User: The target is mannose-6-phosphate isomerase, a cupin superfamily protein from Prosthecobacter.

Target sequence: MKPQSIHHFQDWFEALHTTDLTQVAMMRLDPGSESGPDLDSHPSSDQVLLVIEGSIKGKVGEESIILSKGEFITIPADIPHRFYNDSDSTALTFNVYAPPAYPPNSRG

Starting antibody Fv, numbered sequentially along each chain: VH: QVQLVESGGGLIQPGGSLRLSCAASGFTFRKYRMSWVRQAPGKGLEWVSVIGFGGKIYYADSVKGRFTISRDNSKNTLYLQMNSLRAEDTAVYYCAREEFLLDIIDYWGQGTLVTVSS VL: QSALTQPPSASGSPGQSVTISCTGTSSDIGKGFSVSWYQQHPGKAPKLMIYEVSKRPSGVPDRFSGSKSGNTASLTVSGLQAEDEADYYCSSATSNGDYLVFGGGTKLTVL

Predicted complex (target, then binder):
């Protein structure tokens, strides 16, 4: 088991670590950006999304939400969702998918 | 192919009632917000009502209390019950599929004409 | 119920560019990315041309482009062709995302 760092991912979305049961990914939303269609739902995976920097707005199911630094949401499998950043600061999110939703080492 | 086919339009006198139906195919109906949009002859588009996949319902002020939107997910069908009809309700009524994540109507039916006239 | 204001008409000659405006408020056009445009030929249902301010669905030519600034969205049709003669409607979600509102429509004539 090696500790891993979130500080060196390159793309706006990157799967950093994948096991049989869980997957950790980072997402970066610059001002004016949104999550892409590939992130809109996961038929078999729950997703935990934690905002570690900035804030984001989004739709989860039929609800509109705002998440700020330190806030998180658990999105059940197959629930539609999309996030965007219409602020003037970069937002970073830490994501866990259970079970994994993407191929290992996926990048945006 | 996504298809939306409206039916139930026709000529009715003021004060009457009609029920519109929209048969949907080519997609997982229960996962989409569905709406009715109408267009009076020679006029623009007017949103009428929407029913969400989670059960949320909204109406335009002009139809509140007179119209009832509903859906039957087992039959892939959207409905609009129109009561206390008025001449200003005369329009082509479109069934519309909304993509909530994008705030759009991505597919429209062909429309069904409702004429409210003495 | 034209919550969004569009000019009633616009025109251009073949090959020219025309821009159609759509003005709303900070609660609709000015919020997020919730701007779309629909084309409607006579006797036909509307067709989605632009979504999320500036994106084109598959099959829509790149001579159709969208933008916004503040509370005003714009549809630009470049390289005008005869088949572009139609009515154009802008749309946006309301502030809470409860439902969609439309502009009053713009009749585009190709001279």
């Amino acid at each position: 088991m090696k500790p891993q760092s979130i500080h060196h991912f390159q793309d706006w979305f990157e799967a950093l670590h994948t096991t049989d049961l869980t997957q950790v990914a980072m997402m970066r939303l610059d001002p004016g950006s949104e999550s892409g269609p590939d992130l809109d739902s996961h038929p078999s995976s729950d997703q935990v999304l934690l905002v570690i920097e900035g804030s984001i707005k989004g739709k989860v199911g039929e609800e509109s939400i705002i998440l700020s630094k330190g806030e998180f949401i658990t999105i059940p499998a197959d629930i539609p969702h999309r996030f965007y950043n219409d602020s003037d600061s970069t937002a970073l999110t830490f994501n866990v998918y259970a079970p994994p939703a993407y191929p290992p080492n996926s990048r945006g | 192919q996504v298809q939306l086919v409206e039916s139930g339009g026709g000529l009715i006198q003021p004060g009457g009632s009609l029920r519109l139906s929209c048969a949907a195919s080519g997609f997982t109906f229960r996962k989409y917000r569905m709406s009715w949009v109408r267009q009076a002859p020679g006029k623009g588009l007017e949103w009428v009502s929407v029913i969400g996949f989670g059960g949320k319902i909204y109406y335009a002020d002009s139809v509140k209390g007179r119209f009832t939107i509903s859906r039957d997910n087992s039959k892939n069908t959207l409905y609009l019950q129109m009561n206390s009809l008025r001449a200003e309700d005369t329009a082509v009524y479109y069934c519309a599929r909304e993509e909530f994540l994008l705030d759009i109507i991505d597919y429209w039916g062909q429309g069904t004409l409702v004429t409210v006239s003495s | 119920q034209s919550a969004l204001t569009q000019p009633p008409s616009a025109s251009g000659s073949p090959g020219q560019s025309v821009t159609i405006s759509c003005t709303g408020t900070s609660s609709d056009i000015g919020k997020g990315f919730s701007v779309s445009w629909y084309q409607q030929h006579p006797g036909k249902a509307p067709k989605l041309m632009i979504y999320e301010v500036s994106k084109r669905p598959s099959g829509v030519p790149d001579r159709f482009s969208g933008s916004k600034s503040g509370n005003t969205a714009s549809l630009t049709v470049s390289g005008l062709q005869a088949e572009d003669e139609a009515d154009y409607y802008c749309s946006s979600a309301t502030s809470n995302g409860d439902y969609l509102v439309f502009g009053g429509g713009t009749k585009l004539t190709v001279l």

Model: All structures and binding outcomes here are computed predictions, not measurements.

User: What does H:Gly55Asn do? This glycine in CDR-H2 only grazes the target's Glu62.

Model: Predicted binding is unchanged. The asparagine also just grazes Glu62, although H:Phe100 gains contact with Gly61. The starting sequence remains the template, the best design so far. (H: and L: mark heavy and light chain residues; unprefixed residues are the target's.)

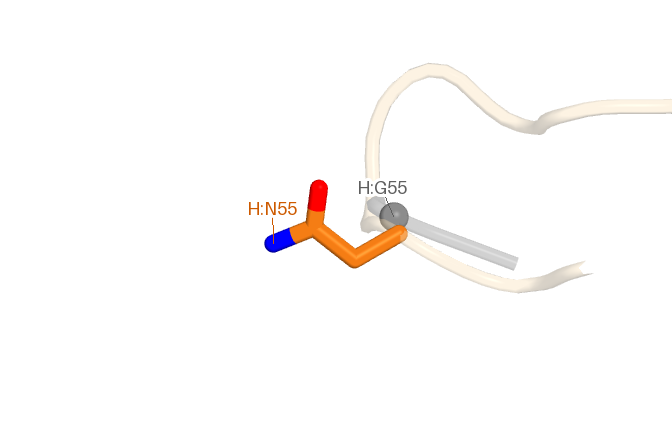
H:Gly55Asn, with no target residue near enough to draw; close-ups show old side chains in gray, new ones in orange and target residues in blue. Here and below, any dashes link polar atoms that lie close in one sampled model; the discussion ignores those that don't recur across predictions.

User: And H:Gly52Tyr, at another CDR-H2 glycine that brushes Glu62?

Model: This design scores far below the template. It has no reliable pose, so its contacts are unknown, but there may be no room for a bulky ring here.

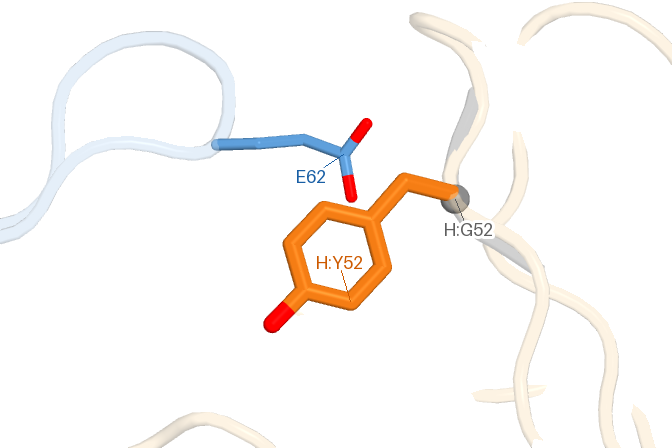
H:Gly52Tyr laid onto the template's pose, with Glu62.

User: In CDR-L1, L:Phe33 rests against Gly32, Tyr84 and Asp86. What about L:Phe33Leu?

Model: It is predicted to bind worse, and its placement is uncertain. Leucine is still hydrophobic, but probably cannot cover this patch as a flat ring does.

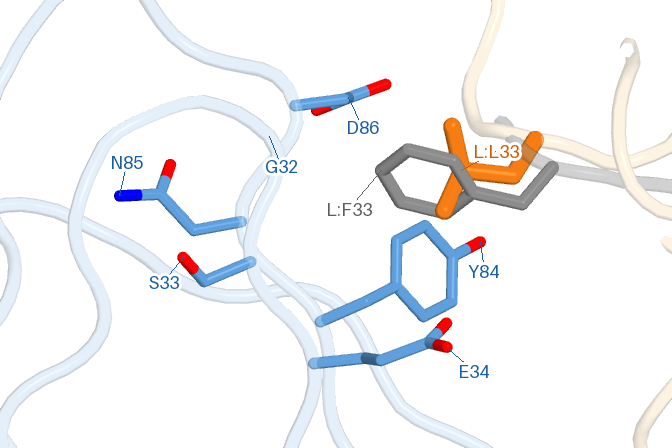
L:Phe33Leu, with target residues including Gly32, Tyr84 and Asp86.

User: H:Arg33, in CDR-H1, forms a salt bridge with Glu62. How does H:Arg33Lys fare?

Model: Predicted binding is sharply reduced, and no dependable pose emerges. Positive charge alone seems insufficient. Arginine reaches farther, and its guanidinium group can engage both oxygens of a carboxylate.

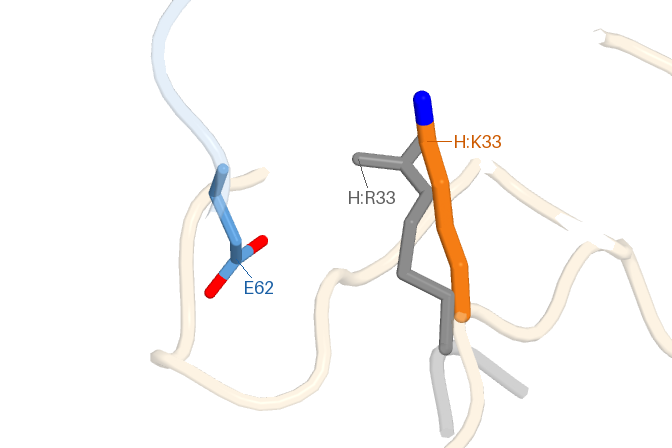
H:Arg33Lys, with Glu62.

User: What about H:Phe53Ile? This CDR-H2 ring lies against Gly61, Glu62 and Pro80, and its backbone hydrogen-bonds to Glu62.

Model: The design ranks far worse and cannot be placed with confidence. A shorter, beta-branched side chain plausibly fits these target loops less well than a ring.

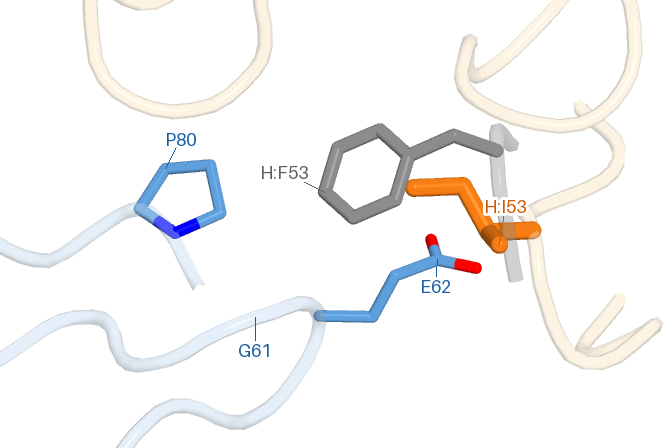
H:Phe53Ile, with Gly61, Glu62 and Pro80.

User: L:Glu52, in CDR-L2, makes a salt bridge with Arg82 but sits near the like-charged Glu34. What happens with L:Glu52Trp?

Model: Predicted binding is improved, and this design becomes the template. The tryptophan packs against Glu34 and Tyr84, while H:Phe100 picks up Gly61. Added packing and relief of charge repulsion apparently outweigh the lost salt bridge.

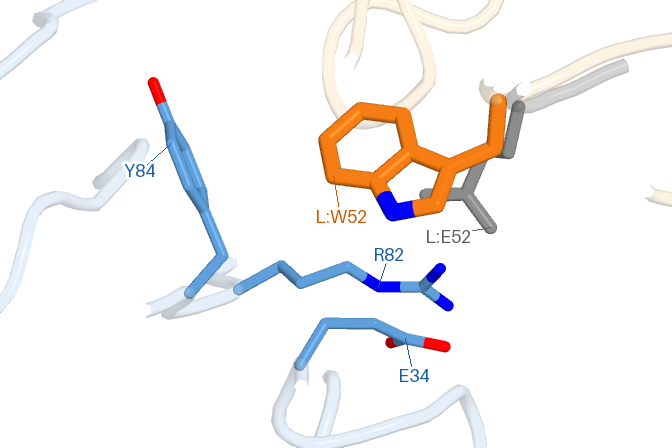
L:Glu52Trp, with Glu34, Arg82 and Tyr84.

User: In CDR-H3, H:Phe100 contacts Lys59, Gly61, Glu62 and Glu63, with a backbone hydrogen bond to Lys59. What does H:Phe100Lys do?

Model: It is predicted to destabilize the complex severely, leaving no trustworthy pose. Despite the nearby glutamates, lysine probably suffers from losing the ring's packing and bringing a positive charge close to Lys59.

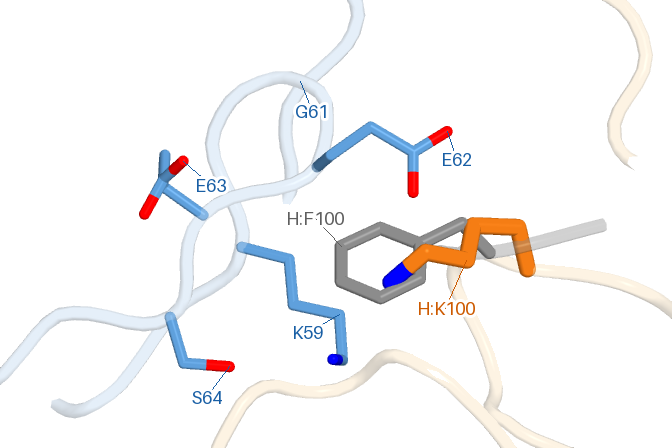
H:Phe100Lys, with Lys59, Gly61, Glu62, Glu63 and Ser64.

User: How does H:Gly55Asn fare on the template carrying L:Trp52? The glycine still only skims Glu62.

Model: It ranks about level, so the template stays. H:Phe53 gains packing with Pro80 and H:Lys56 with Glu62, but the asparagine itself hardly meets the target, which may explain the indifference.

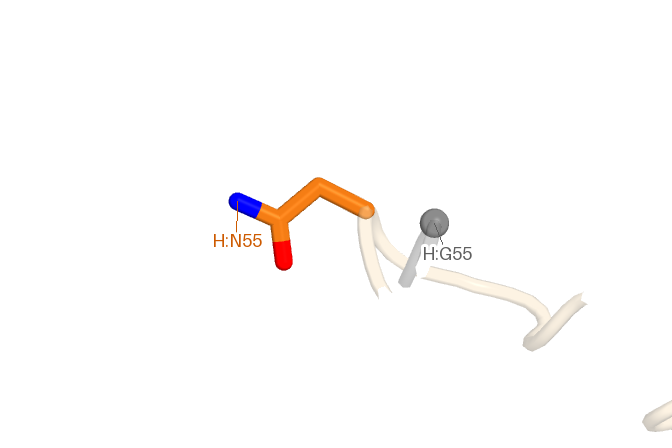
H:Gly55Asn, with no target residue within drawing range.

User: And H:Arg33Gln? The arginine both packs against Glu62 and pairs with its charge.

Model: This scores below the template. Neutral glutamine makes no salt bridge and scarcely reaches Glu62. Together with the lysine result, that suggests a need for arginine's shape as well as its charge. The contacts don't explain why lysine costs more.

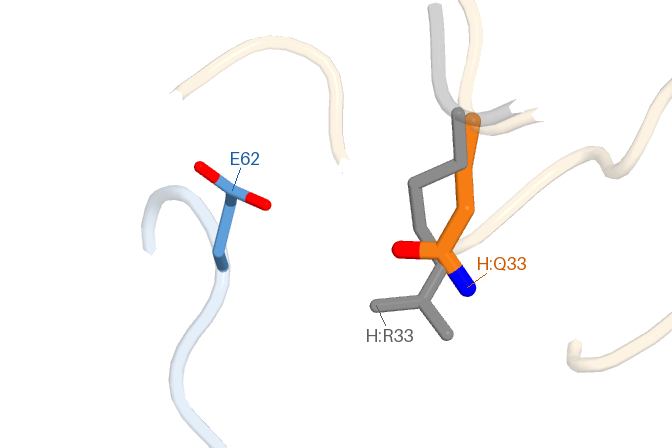
H:Arg33Gln, with Glu62.

User: What about L:Phe33Ser, replacing the ring that lies on Gly32, Tyr84 and Asp86?

Model: The design is predicted to bind much worse, and its pose is unresolved. Small, polar serine brings a larger drop than leucine did, consistent with a need for broad nonpolar cover here.

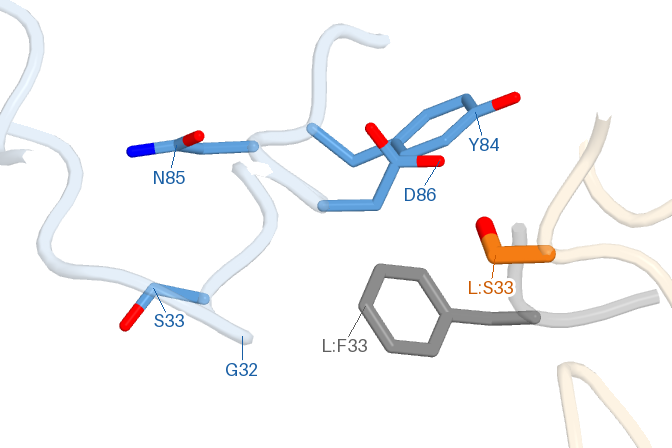
L:Phe33Ser, with target residues including Gly32, Tyr84 and Asp86.

User: L:Lys31, in CDR-L1, has only glancing contact with Lys57 and Asp86. What does L:Lys31Asn do?

Model: It is predicted to stabilize the complex and is carried forward. The asparagine hydrogen-bonds to Lys57, though H:Phe100 loses its backbone bond to Lys59 in this model. A neutral acceptor probably suits Lys57 better than another positive charge.

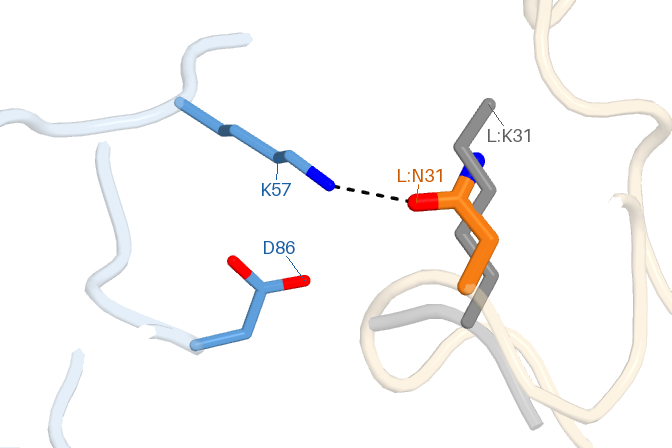
L:Lys31Asn, with Lys57 and Asp86.

User: H:Gly54, in CDR-H2, hydrogen-bonds to Glu62 through its backbone. What about H:Gly54Ser?

Model: The design ranks better and becomes the template. Serine keeps the backbone bond, adds a side-chain hydrogen bond and packs against Glu62, which H:Lys56 now also presses on. The salt bridge from H:Lys31 to Asp78 disappears, but the fuller grip on Glu62 seems to more than compensate.

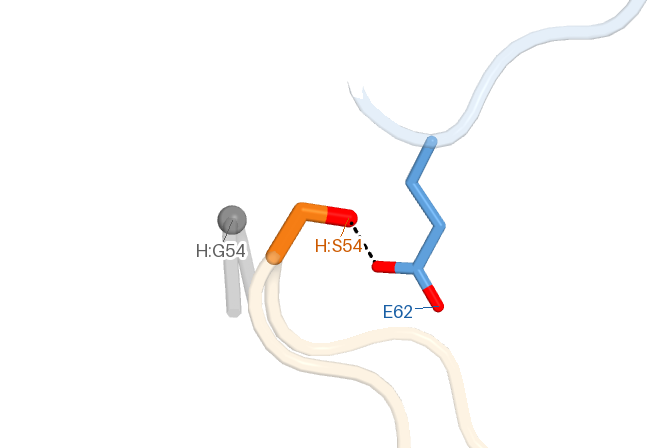
H:Gly54Ser, with Glu62.

User: In this template, L:Trp52 hydrogen-bonds to Glu34 and lies against Glu34 and Tyr84. What happens with L:Trp52Glu?

Model: Predicted binding is reduced. The salt bridge with Arg82 returns, but so does the like charge beside Glu34, and H:Leu101 loses contact with Lys59. Again, the ring appears to be worth more than the ion pair.

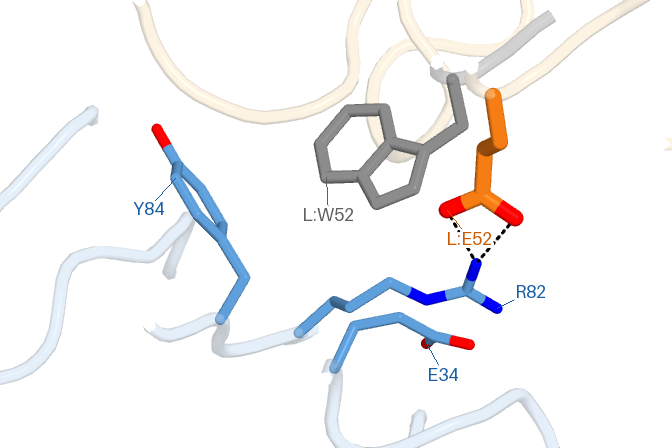
L:Trp52Glu, with Glu34, Arg82 and Tyr84.

User: The backbone of L:Gly32, in CDR-L1, hydrogen-bonds to Asp86. How does L:Gly32Glu do?

Model: It ranks worse. The backbone bond is gone, and the new carboxylate sits near Asp86, where repulsion may add to the cost. Elsewhere, L:Trp52 gains packing with Arg82 and H:Leu101 loses it with Lys59.

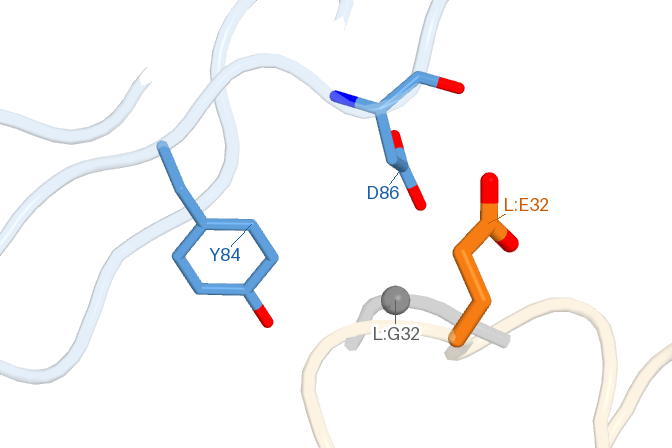
L:Gly32Glu, with Tyr84 and Asp86.

User: And L:Gly32Lys, at the same glycine bonded to Asp86?

Model: This also scores below the template. Lysine only brushes Asp86, forming neither a salt bridge nor the backbone bond. L:Trp52 again gains Arg82, but L:Asn31 loses its bond to Lys57, and CDR-H3 loses packing with Lys59 and Gly61. Since both charges are disfavored, the loop probably depends on glycine's small size or backbone freedom.

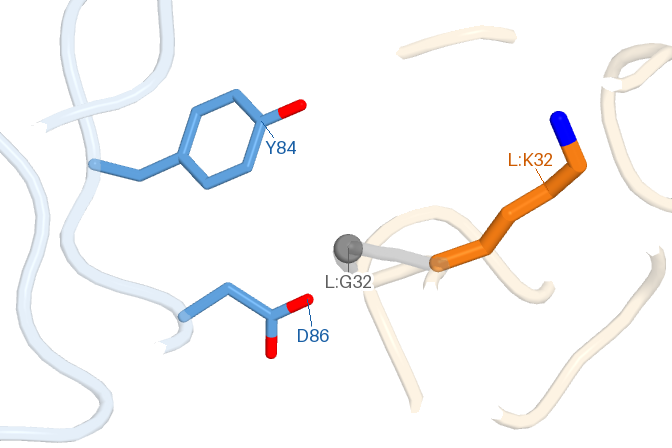
L:Gly32Lys, with Tyr84 and Asp86.

User: What about L:Trp52Asn, replacing the tryptophan that bonds to Glu34 and packs against it and Tyr84?

Model: It is predicted to bind worse. Asparagine keeps a hydrogen bond to Glu34, and H:Leu101 gains a backbone bond to Arg82, but the ring's packing is lost. That suggests tryptophan contributes more than a hydrogen bond and the removal of a negative charge.

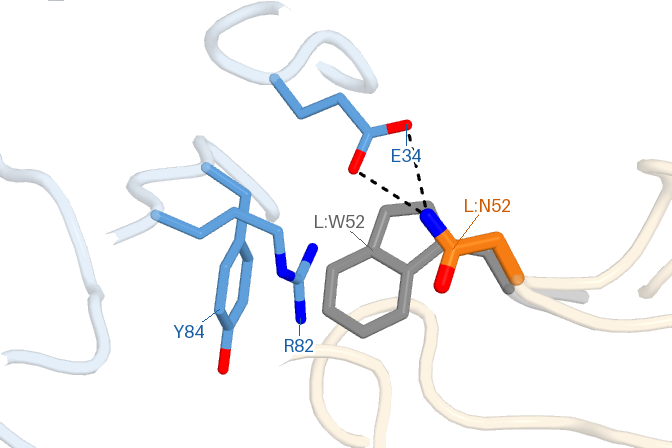
L:Trp52Asn, with Glu34, Arg82 and Tyr84.

User: Which design is best overall?

Model: The one carrying H:Gly54Ser/L:Lys31Asn/L:Glu52Trp. It ranks far better than the start, and its interface is predicted with confidence.

Its sequence: VH: QVQLVESGGGLIQPGGSLRLSCAASGFTFRKYRMSWVRQAPGKGLEWVSVIGFSGKIYYADSVKGRFTISRDNSKNTLYLQMNSLRAEDTAVYYCAREEFLLDIIDYWGQGTLVTVSS VL: QSALTQPPSASGSPGQSVTISCTGTSSDIGNGFSVSWYQQHPGKAPKLMIYWVSKRPSGVPDRFSGSKSGNTASLTVSGLQAEDEADYYCSSATSNGDYLVFGGGTKLTVL

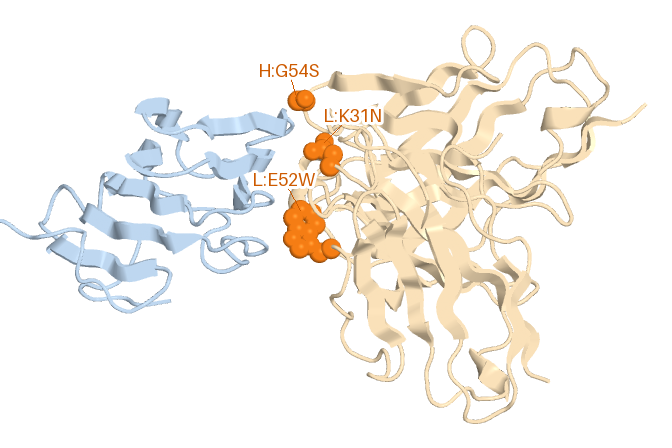
The whole final complex, with the target in pale blue, the binder in pale orange and side chains that differ from the start as orange spheres.

User: What does this target want from a binder?

Model: The predictions favor surrounding Glu62 with arginine at H:33 for a salt bridge, a small hydroxyl at H:54 for hydrogen bonding, and aromatic rings at H:53 and H:100 for packing. On the light chain, they favor phenylalanine at L:33 and tryptophan at L:52, both against Tyr84, and a neutral acceptor at L:31 facing Lys57. Glycine is preferred at H:52 and L:32, while H:55 accepts asparagine without benefit.

Other modelled contacts go untested by substitution. H:Leu101 packs against Asp40, Lys59 and Pro80 through Arg82, and the backbone of L:Asn96 bonds to Ser64. Salt bridges join H:Lys56 to Glu63, H:Asp103 to Lys59 and L:Lys55 to Glu34.

The predictions disfavor trading the interface rings for aliphatic or polar side chains, replacing H:Arg33 even with lysine, putting large side chains at H:52 or L:32, and placing like charges beside Glu34, Lys57 or Asp86.